# Reading an antibody interface, swap by swap

Our target is an ArsR family transcriptional regulator from Thermodesulfobacteriota.

Target sequence: MDKFLKQTKALADGNRLRIIAALLRQPELCVCQITELLGLSTATVSRHISVIQNAGLVTSRKDSRWVYYRLADDFPGRLRQWLEEELMYSREMEKDKLTLKFILSMSVEELCSKRGR

Starting antibody Fv, numbered sequentially along each chain: VH: QVQLVQSGAEVKKPGASVKVSCKASGYTSTRSMINWMRQAPGQGLEWMGWIIVLFGRATYADKFQGRVTFTLDTSISTAYMELSRLRSDDTAVYYCAREEYPRPEDVYWGQGTLVTVSS VL: DVVMTQSPLSLPVTLGQPASISCRSSQSYLSSNFNLVVHWYLQKPGQSPQLLIYLDSDRASGVPDRFSGSGSGTDFTLKISRVEAEDVGVYYCMQELLNPNTFGQGTKLEIK

Structure prediction before any mutation:
Amino acid sequence: MDKFLKQTKALADGNRLRIIAALLRQPELCVCQITELLGLSTATVSRHISVIQNAGLVTSRKDSRWVYYRLADDFPGRLRQWLEEELMYSREMEKDKLTLKFILSMSVEELCSKRGR
Amino acid sequence: QVQLVQSGAEVKKPGASVKVSCKASGYTSTRSMINWMRQAPGQGLEWMGWIIVLFGRATYADKFQGRVTFTLDTSISTAYMELSRLRSDDTAVYYCAREEYPRPEDVYWGQGTLVTVSS
Amino acid sequence: DVVMTQSPLSLPVTLGQPASISCRSSQSYLSSNFNLVVHWYLQKPGQSPQLLIYLDSDRASGVPDRFSGSGSGTDFTLKISRVEAEDVGVYYCMQELLNPNTFGQGTKLEIK
Repeated sequence: MDKFLKQTKALADGNRLRIIAALLRQPELCVCQITELLGLSTATVSRHISVIQNAGLVTSRKDSRWVYYRLADDFPGRLRQWLEEELMYSREMEKDKLTLKFILSMSVEELCSKRGR
Repeated sequence: QVQLVQSGAEVKKPGASVKVSCKASGYTSTRSMINWMRQAPGQGLEWMGWIIVLFGRATYADKFQGRVTFTLDTSISTAYMELSRLRSDDTAVYYCAREEYPRPEDVYWGQGTLVTVSS
Repeated sequence: DVVMTQSPLSLPVTLGQPASISCRSSQSYLSSNFNLVVHWYLQKPGQSPQLLIYLDSDRASGVPDRFSGSGSGTDFTLKISRVEAEDVGVYYCMQELLNPNTFGQGTKLEIK
């Protein structure tokens, strides 16, 4: 019950859905790549990520200086499939696909160092 | 509304360099990239690369790597493309296009700059 | 490089008749699991290219609804329901997801 409520509440936000959709397309993203994608403040993005992580929908790893996020290995399969079907045709998510292309053309070092300063 | 105005036509000899400017007016954003394309007479469009406004970092198509340089002067909202060691097959109209990355529908093209390379 | 192949390369059309332009890509996915994104441009005689369709099917601002785009995977189509004299020019498809960005060869639409 409690985990299910956290998961449903975590998905009840447009920006958190954008994070999940980006991670469906790209296996891992650094926090600064997610921040650049959303165009929001670092504090706001960190709060969204915390909600998703506390719901068990994403996990993180640290690689030298940067924290990377990915969909949890135990992400519910039927939930993932439903999100892929519903998000595929959204105009906002198609725009995010192009933004993600731009973000991925920059090195993590370049992007994350600039935003960290 | 963004408008891009490019520098005027140029005639160059083989072996020379050319520097084409692309000045933006109106609202602009650091979340953009400036693409460079060319079109040889009677031929199709060819992408040369882009420069990311936020970092001033350029990416070049392999064909042009080593001969082309993209730069920015953000103080005057101007991008530059310099092509060196010109050959006759570099004769083309050169275009800049500014692309905003949360709004792919917001793409703006310059009027083009004819560069003629002849001996 | 992703090769974008347009068909036909020359398209004579009678005024008021429909027209269809095909664009096929040599591949559909990147290592990053992205589907291709295709845009369509029209270059009228003596002018810079102008965006008609972006994200495969969305019309740019000011583009009449007689223009429509469709497709997915490797096959993309631009349709004009009723050709008008102002539609004359060269049509290009362009993929924007894989570097380098690549254009089709162009389709020259003419009124016959």

The structures, and whether each swap strengthens or weakens binding, are computed predictions that no measurement has confirmed.

## Candidate 1

We begin with two heavy-chain swaps: L to Y at position 54 and F to H at position 55. L54 grazes target K114, while F55 rests against target M106, E110, L111 and K114.

Predicted binding is weaker. The complex cannot be modelled reliably, so we can only suspect that more polar rings suit this partly greasy patch poorly.

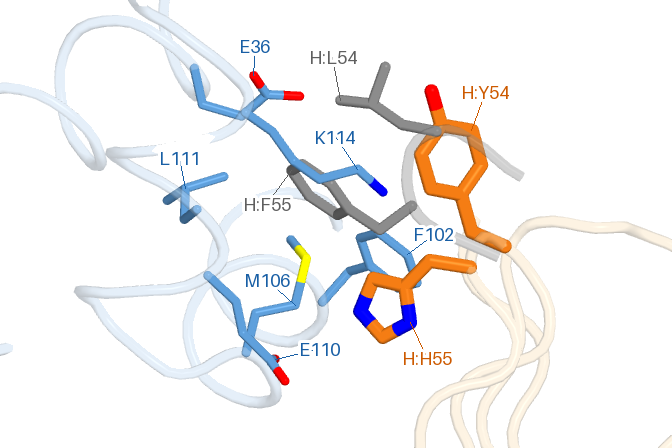
Heavy-chain L to Y at position 54 and F to H at position 55 near target M106, E110, L111 and K114, with old side chains gray, new ones orange and target residues blue. Dashes in these pictures mark polar contacts in a single prediction; a bond that most other predictions lack is treated as absent in the text.

## Candidate 2

Next come heavy-chain E to W at position 105 and light-chain D to Y at position 58. The original acids form salt bridges with target K95 and R91, respectively.

The pair is predicted to be deleterious. No dependable structure emerges, but giving up two charge pairs is a plausible cause.

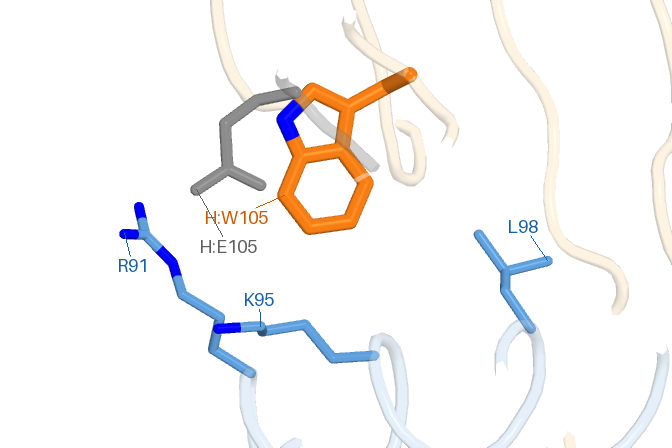
Heavy-chain E to W at position 105, with target R91, K95 and L98.

## Candidate 3

Take heavy-chain R to Y at position 57 and light-chain N to Q at position 35. R57 hydrogen-bonds to the target's S105 backbone and forms a salt bridge with its E110. N35 just brushes target K97.

Predicted binding weakens, so the start remains the current lead. The antibody's placement is uncertain, though tyrosine cannot replace arginine's charge, which may matter.

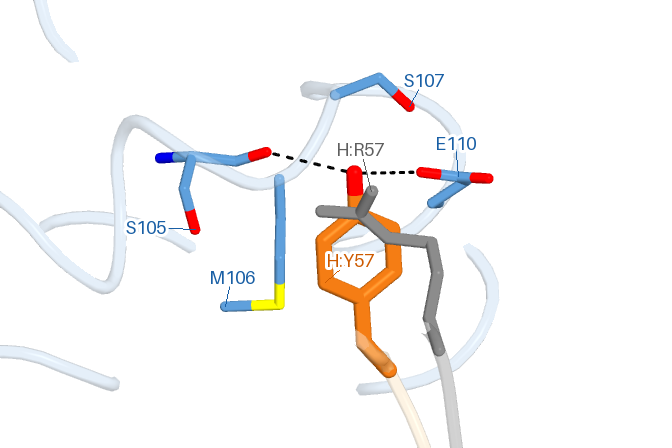
Heavy-chain R to Y at position 57, with target S105 and E110.

## Candidate 4

Now consider light-chain N to L at position 33, in CDR-L1. The asparagine hardly reaches target R25.

Predicted binding is much stronger, and this becomes the current lead. The leucine nestles against target L24, E84 and M88, and its backbone hydrogen-bonds to target R25. Light-chain N35 also gains a hydrogen bond to target K97. Burying a nonpolar side chain probably anchors the loop.

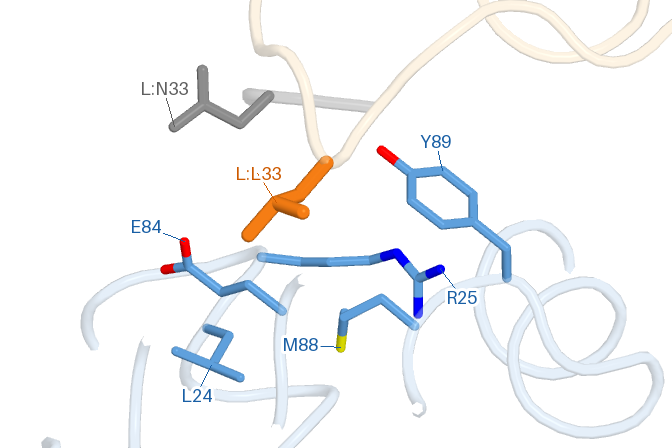
Light-chain N to L at position 33, with the old binder overlaid on the new pose beside target L24, R25, E84 and M88.

## Candidate 5

The swap here is heavy-chain F to E at position 55, in CDR-H2. The ring currently lies against target M106, E110 and L111.

This is predicted to be strongly deleterious. Glutamate still meets target M106 and E110 but loses L111, and it brings two negative charges together. Repulsion from E110 and poorer nonpolar contact are the likely costs.

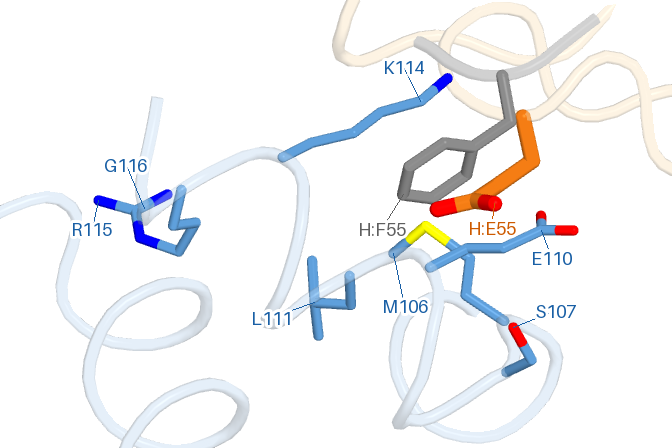
Heavy-chain F to E at position 55, with target M106, E110 and L111.

## Candidate 6

Two heavy-chain swaps follow: R to Y at position 31 and E to Y at position 105. R31 holds target E36 through a salt bridge and a hydrogen bond to its backbone, while E105 pairs with target K95.

Predicted binding is much weaker. We have no trustworthy geometry, but removing two salt bridges may again be responsible.

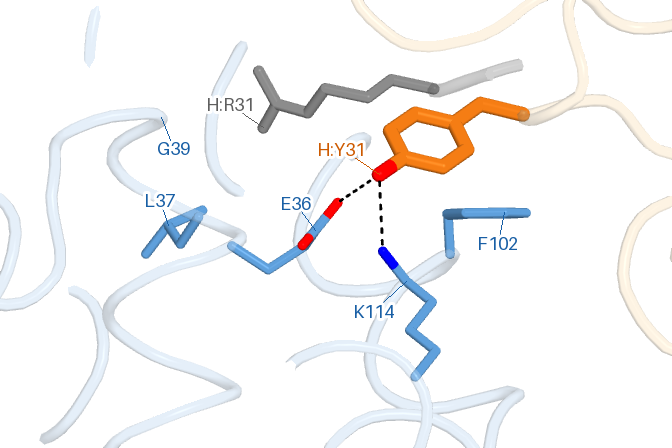
Heavy-chain R to Y at position 31, with target E36, L37 and F102.

## Candidate 7

We combine heavy-chain F to V at position 55 with light-chain E to N at position 96. F55 contacts target M106, E110 and L111, and E96 leans on target L98 and F102.

The combination is predicted to be beneficial, and both swaps join the current lead. Valine retains target M106 and E110, N96 makes a backbone hydrogen bond to target K101, and heavy-chain T30 gains a hydrogen bond to target R115. Perhaps a compact hydrophobe suffices at 55 while a neutral residue suits the greasy surroundings of 96, but we cannot divide the credit.

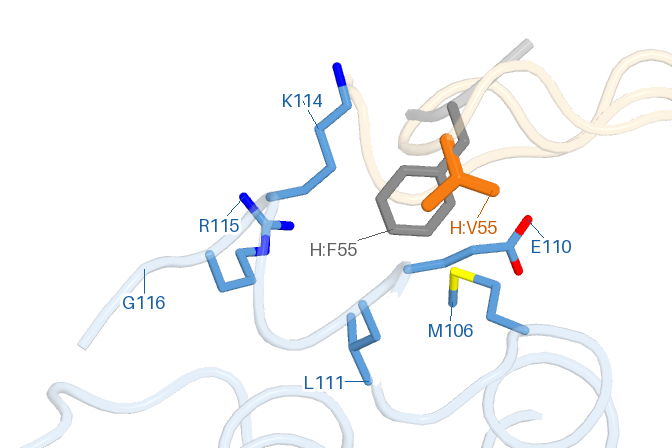
Heavy-chain F to V at position 55, with target M106, E110 and R115.

## Candidate 8

The light-chain swaps are N to E at position 35 and N to Y at position 96. These asparagines make backbone hydrogen bonds to target K97 and K101, respectively.

Predicted binding is weaker. E35 keeps its bond, whereas Y96 trades its bond for contact with target L98 and K101. Heavy-chain T30 and L54 lose hold of target R115, so the bulky ring may shift the fit.

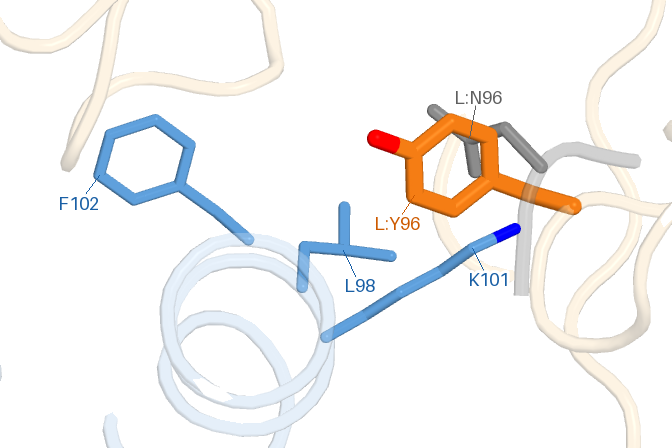
Light-chain N to Y at position 96, with target L98, K101 and F102.

## Candidate 9

In CDR-H3, we have heavy-chain P to A at position 104. The proline sits against target K95 and L98.

The swap is predicted to be deleterious. Alanine only skims target L98, suggesting that the proline ring supplies useful contact and perhaps holds the loop in shape.

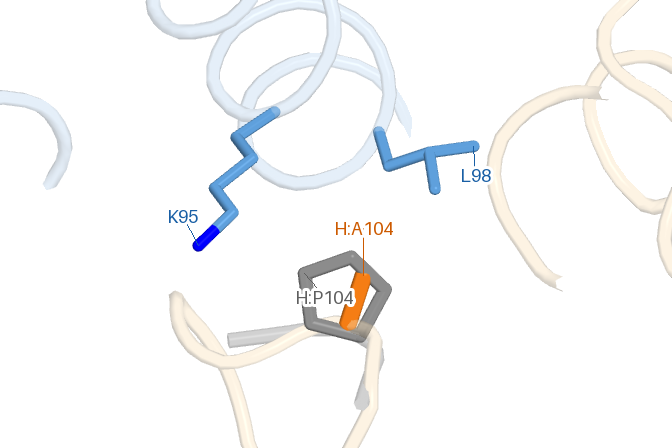
Heavy-chain P to A at position 104, with target K95 and L98.

## Candidate 10

Consider heavy-chain R to S at position 31 and Y to H at position 101. R31 pairs with target E36 but lies near the similarly charged target R115. Y101 contacts target E36, T99 and F102, with hydrogen bonds to the first two.

The result is predicted to be neutral, so the current lead stays. Serine hydrogen-bonds to target E36 and R115 and touches its F102, while histidine meets target L98 and F102. Relief from repulsion may offset the lost salt bridge.

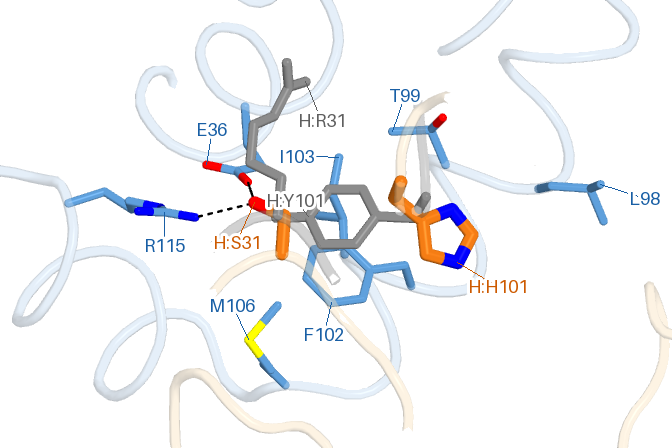
Heavy-chain R to S at position 31 and Y to H at position 101, with target E36, L98, F102 and R115.

## Candidate 11

Next are heavy-chain V to Y at position 55 and light-chain N to E at position 99. V55 touches target M106 and E110, and N99 hydrogen-bonds to target K101.

Predicted binding falls sharply. Without a reliable model of the complex, contacts cannot tell us which swap is responsible.

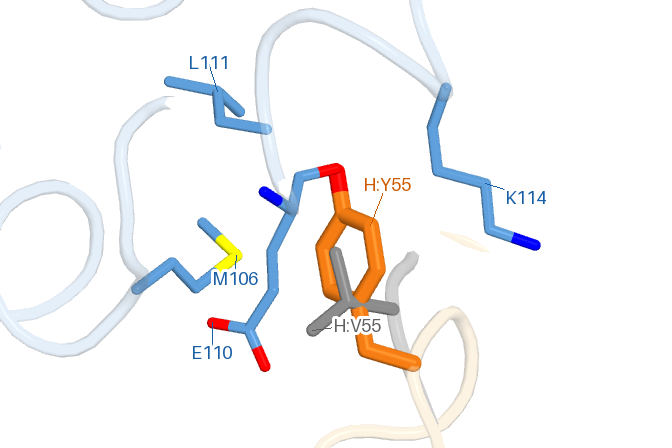
Heavy-chain V to Y at position 55, with target M106, E110 and L111.

## Candidate 12

This candidate carries heavy-chain V to P at position 55 and light-chain V to A at position 37. V55 rests on target M106 and E110, while V37 lightly brushes target E94 and K97.

Together they are predicted to be strongly deleterious. Proline keeps both contacts and alanine grazes target E94, but heavy-chain T30, W50 and R57 each lose an interaction. Proline's constrained backbone may distort CDR-H2, although the alanine could contribute.

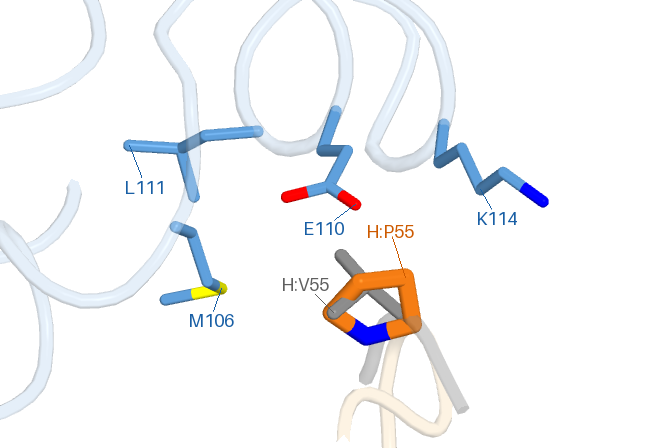
Heavy-chain V to P at position 55, with target M106 and E110.

## Candidate 13

Moving to CDR-L3, we have light-chain L to V at position 97 and N to D at position 99. L97 spans target K97, L98 and K101, and N99 hydrogen-bonds to that same K101.

Predicted binding is weaker. Aspartate forms a salt bridge with target K101, but valine reaches only target K97. The new charge pair may not repay the lost packing.

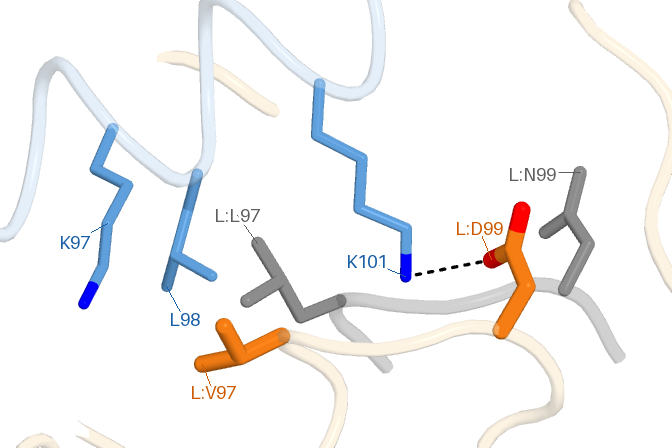
Light-chain L to V at position 97 and N to D at position 99, with target K97, L98 and K101.

## Candidate 14

In CDR-H1, take heavy-chain M to W at position 33. The methionine lies against target F102.

This is predicted to be deleterious. Tryptophan still touches F102, but heavy-chain W50 loses target K101, and heavy-chain I52 trades target S105 for F102. The larger ring probably crowds its neighbours.

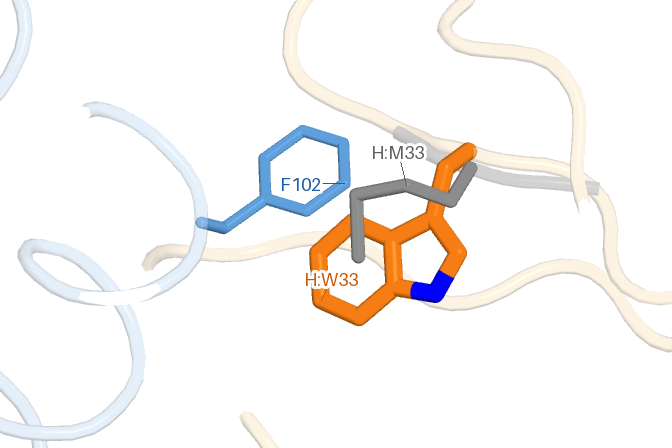
Heavy-chain M to W at position 33, with target F102.

## Candidate 15

Here the heavy-chain swaps are T to D at position 30 and M to A at position 33. T30 hydrogen-bonds to target R115, and M33 contacts target F102.

Predicted binding is stronger, and both swaps enter the current lead. Aspartate forms a salt bridge with target R115, while alanine still reaches target F102. Heavy-chain W50, I52 and Y101 gain packing, although heavy-chain R57 and Y101 each lose a hydrogen bond. The charge pair, the extra room or both may explain the gain.

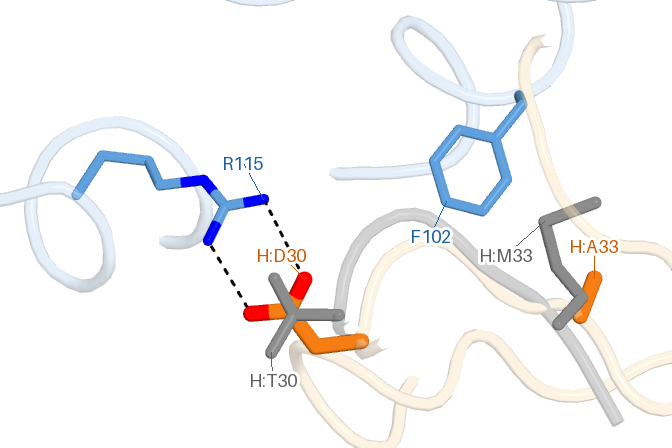
Heavy-chain T to D at position 30 and M to A at position 33, with target F102 and R115.

## What this target wants

Candidate 15 is best overall, with much stronger predicted binding than the start. It carries heavy-chain D30, A33 and V55, plus light-chain L33 and N96.

Final sequence: VH: QVQLVQSGAEVKKPGASVKVSCKASGYTSDRSAINWMRQAPGQGLEWMGWIIVLVGRATYADKFQGRVTFTLDTSISTAYMELSRLRSDDTAVYYCAREEYPRPEDVYWGQGTLVTVSS VL: DVVMTQSPLSLPVTLGQPASISCRSSQSYLSSLFNLVVHWYLQKPGQSPQLLIYLDSDRASGVPDRFSGSGSGTDFTLKISRVEAEDVGVYYCMQNLLNPNTFGQGTKLEIK

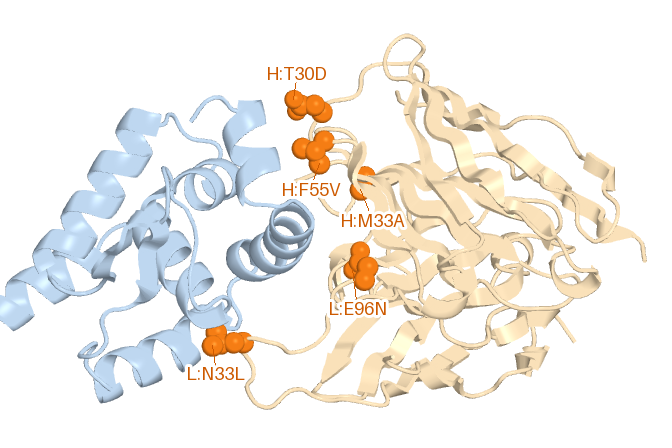
The whole final complex, with the target pale blue, the binder pale orange and side chains that differ from the start as orange spheres.

The predictions most clearly favor leucine at light-chain 33, reaching the patch around target L24. Along target K95, L98, F102 and M106, they favor close packing from heavy-chain W50, I52, Y101 and P104. Compact nonpolar residues at heavy-chain 33 and 55 also fit, though each arrives with a second swap.

Around that core, the favored design matches charges: heavy-chain D30, R31 and R57 meet target R115, E36 and E110, and light-chain D58 meets target R91. Light-chain asparagines 96, 99 and 101 hydrogen-bond to target K101.

The predictions argue against glutamate at heavy-chain 55, tryptophan at heavy-chain 33 and alanine at heavy-chain 104. Less certainly, since the swaps come in pairs, they discourage proline or polar rings at heavy-chain 55, shortening light-chain L97, and trading salt bridges for aromatic rings.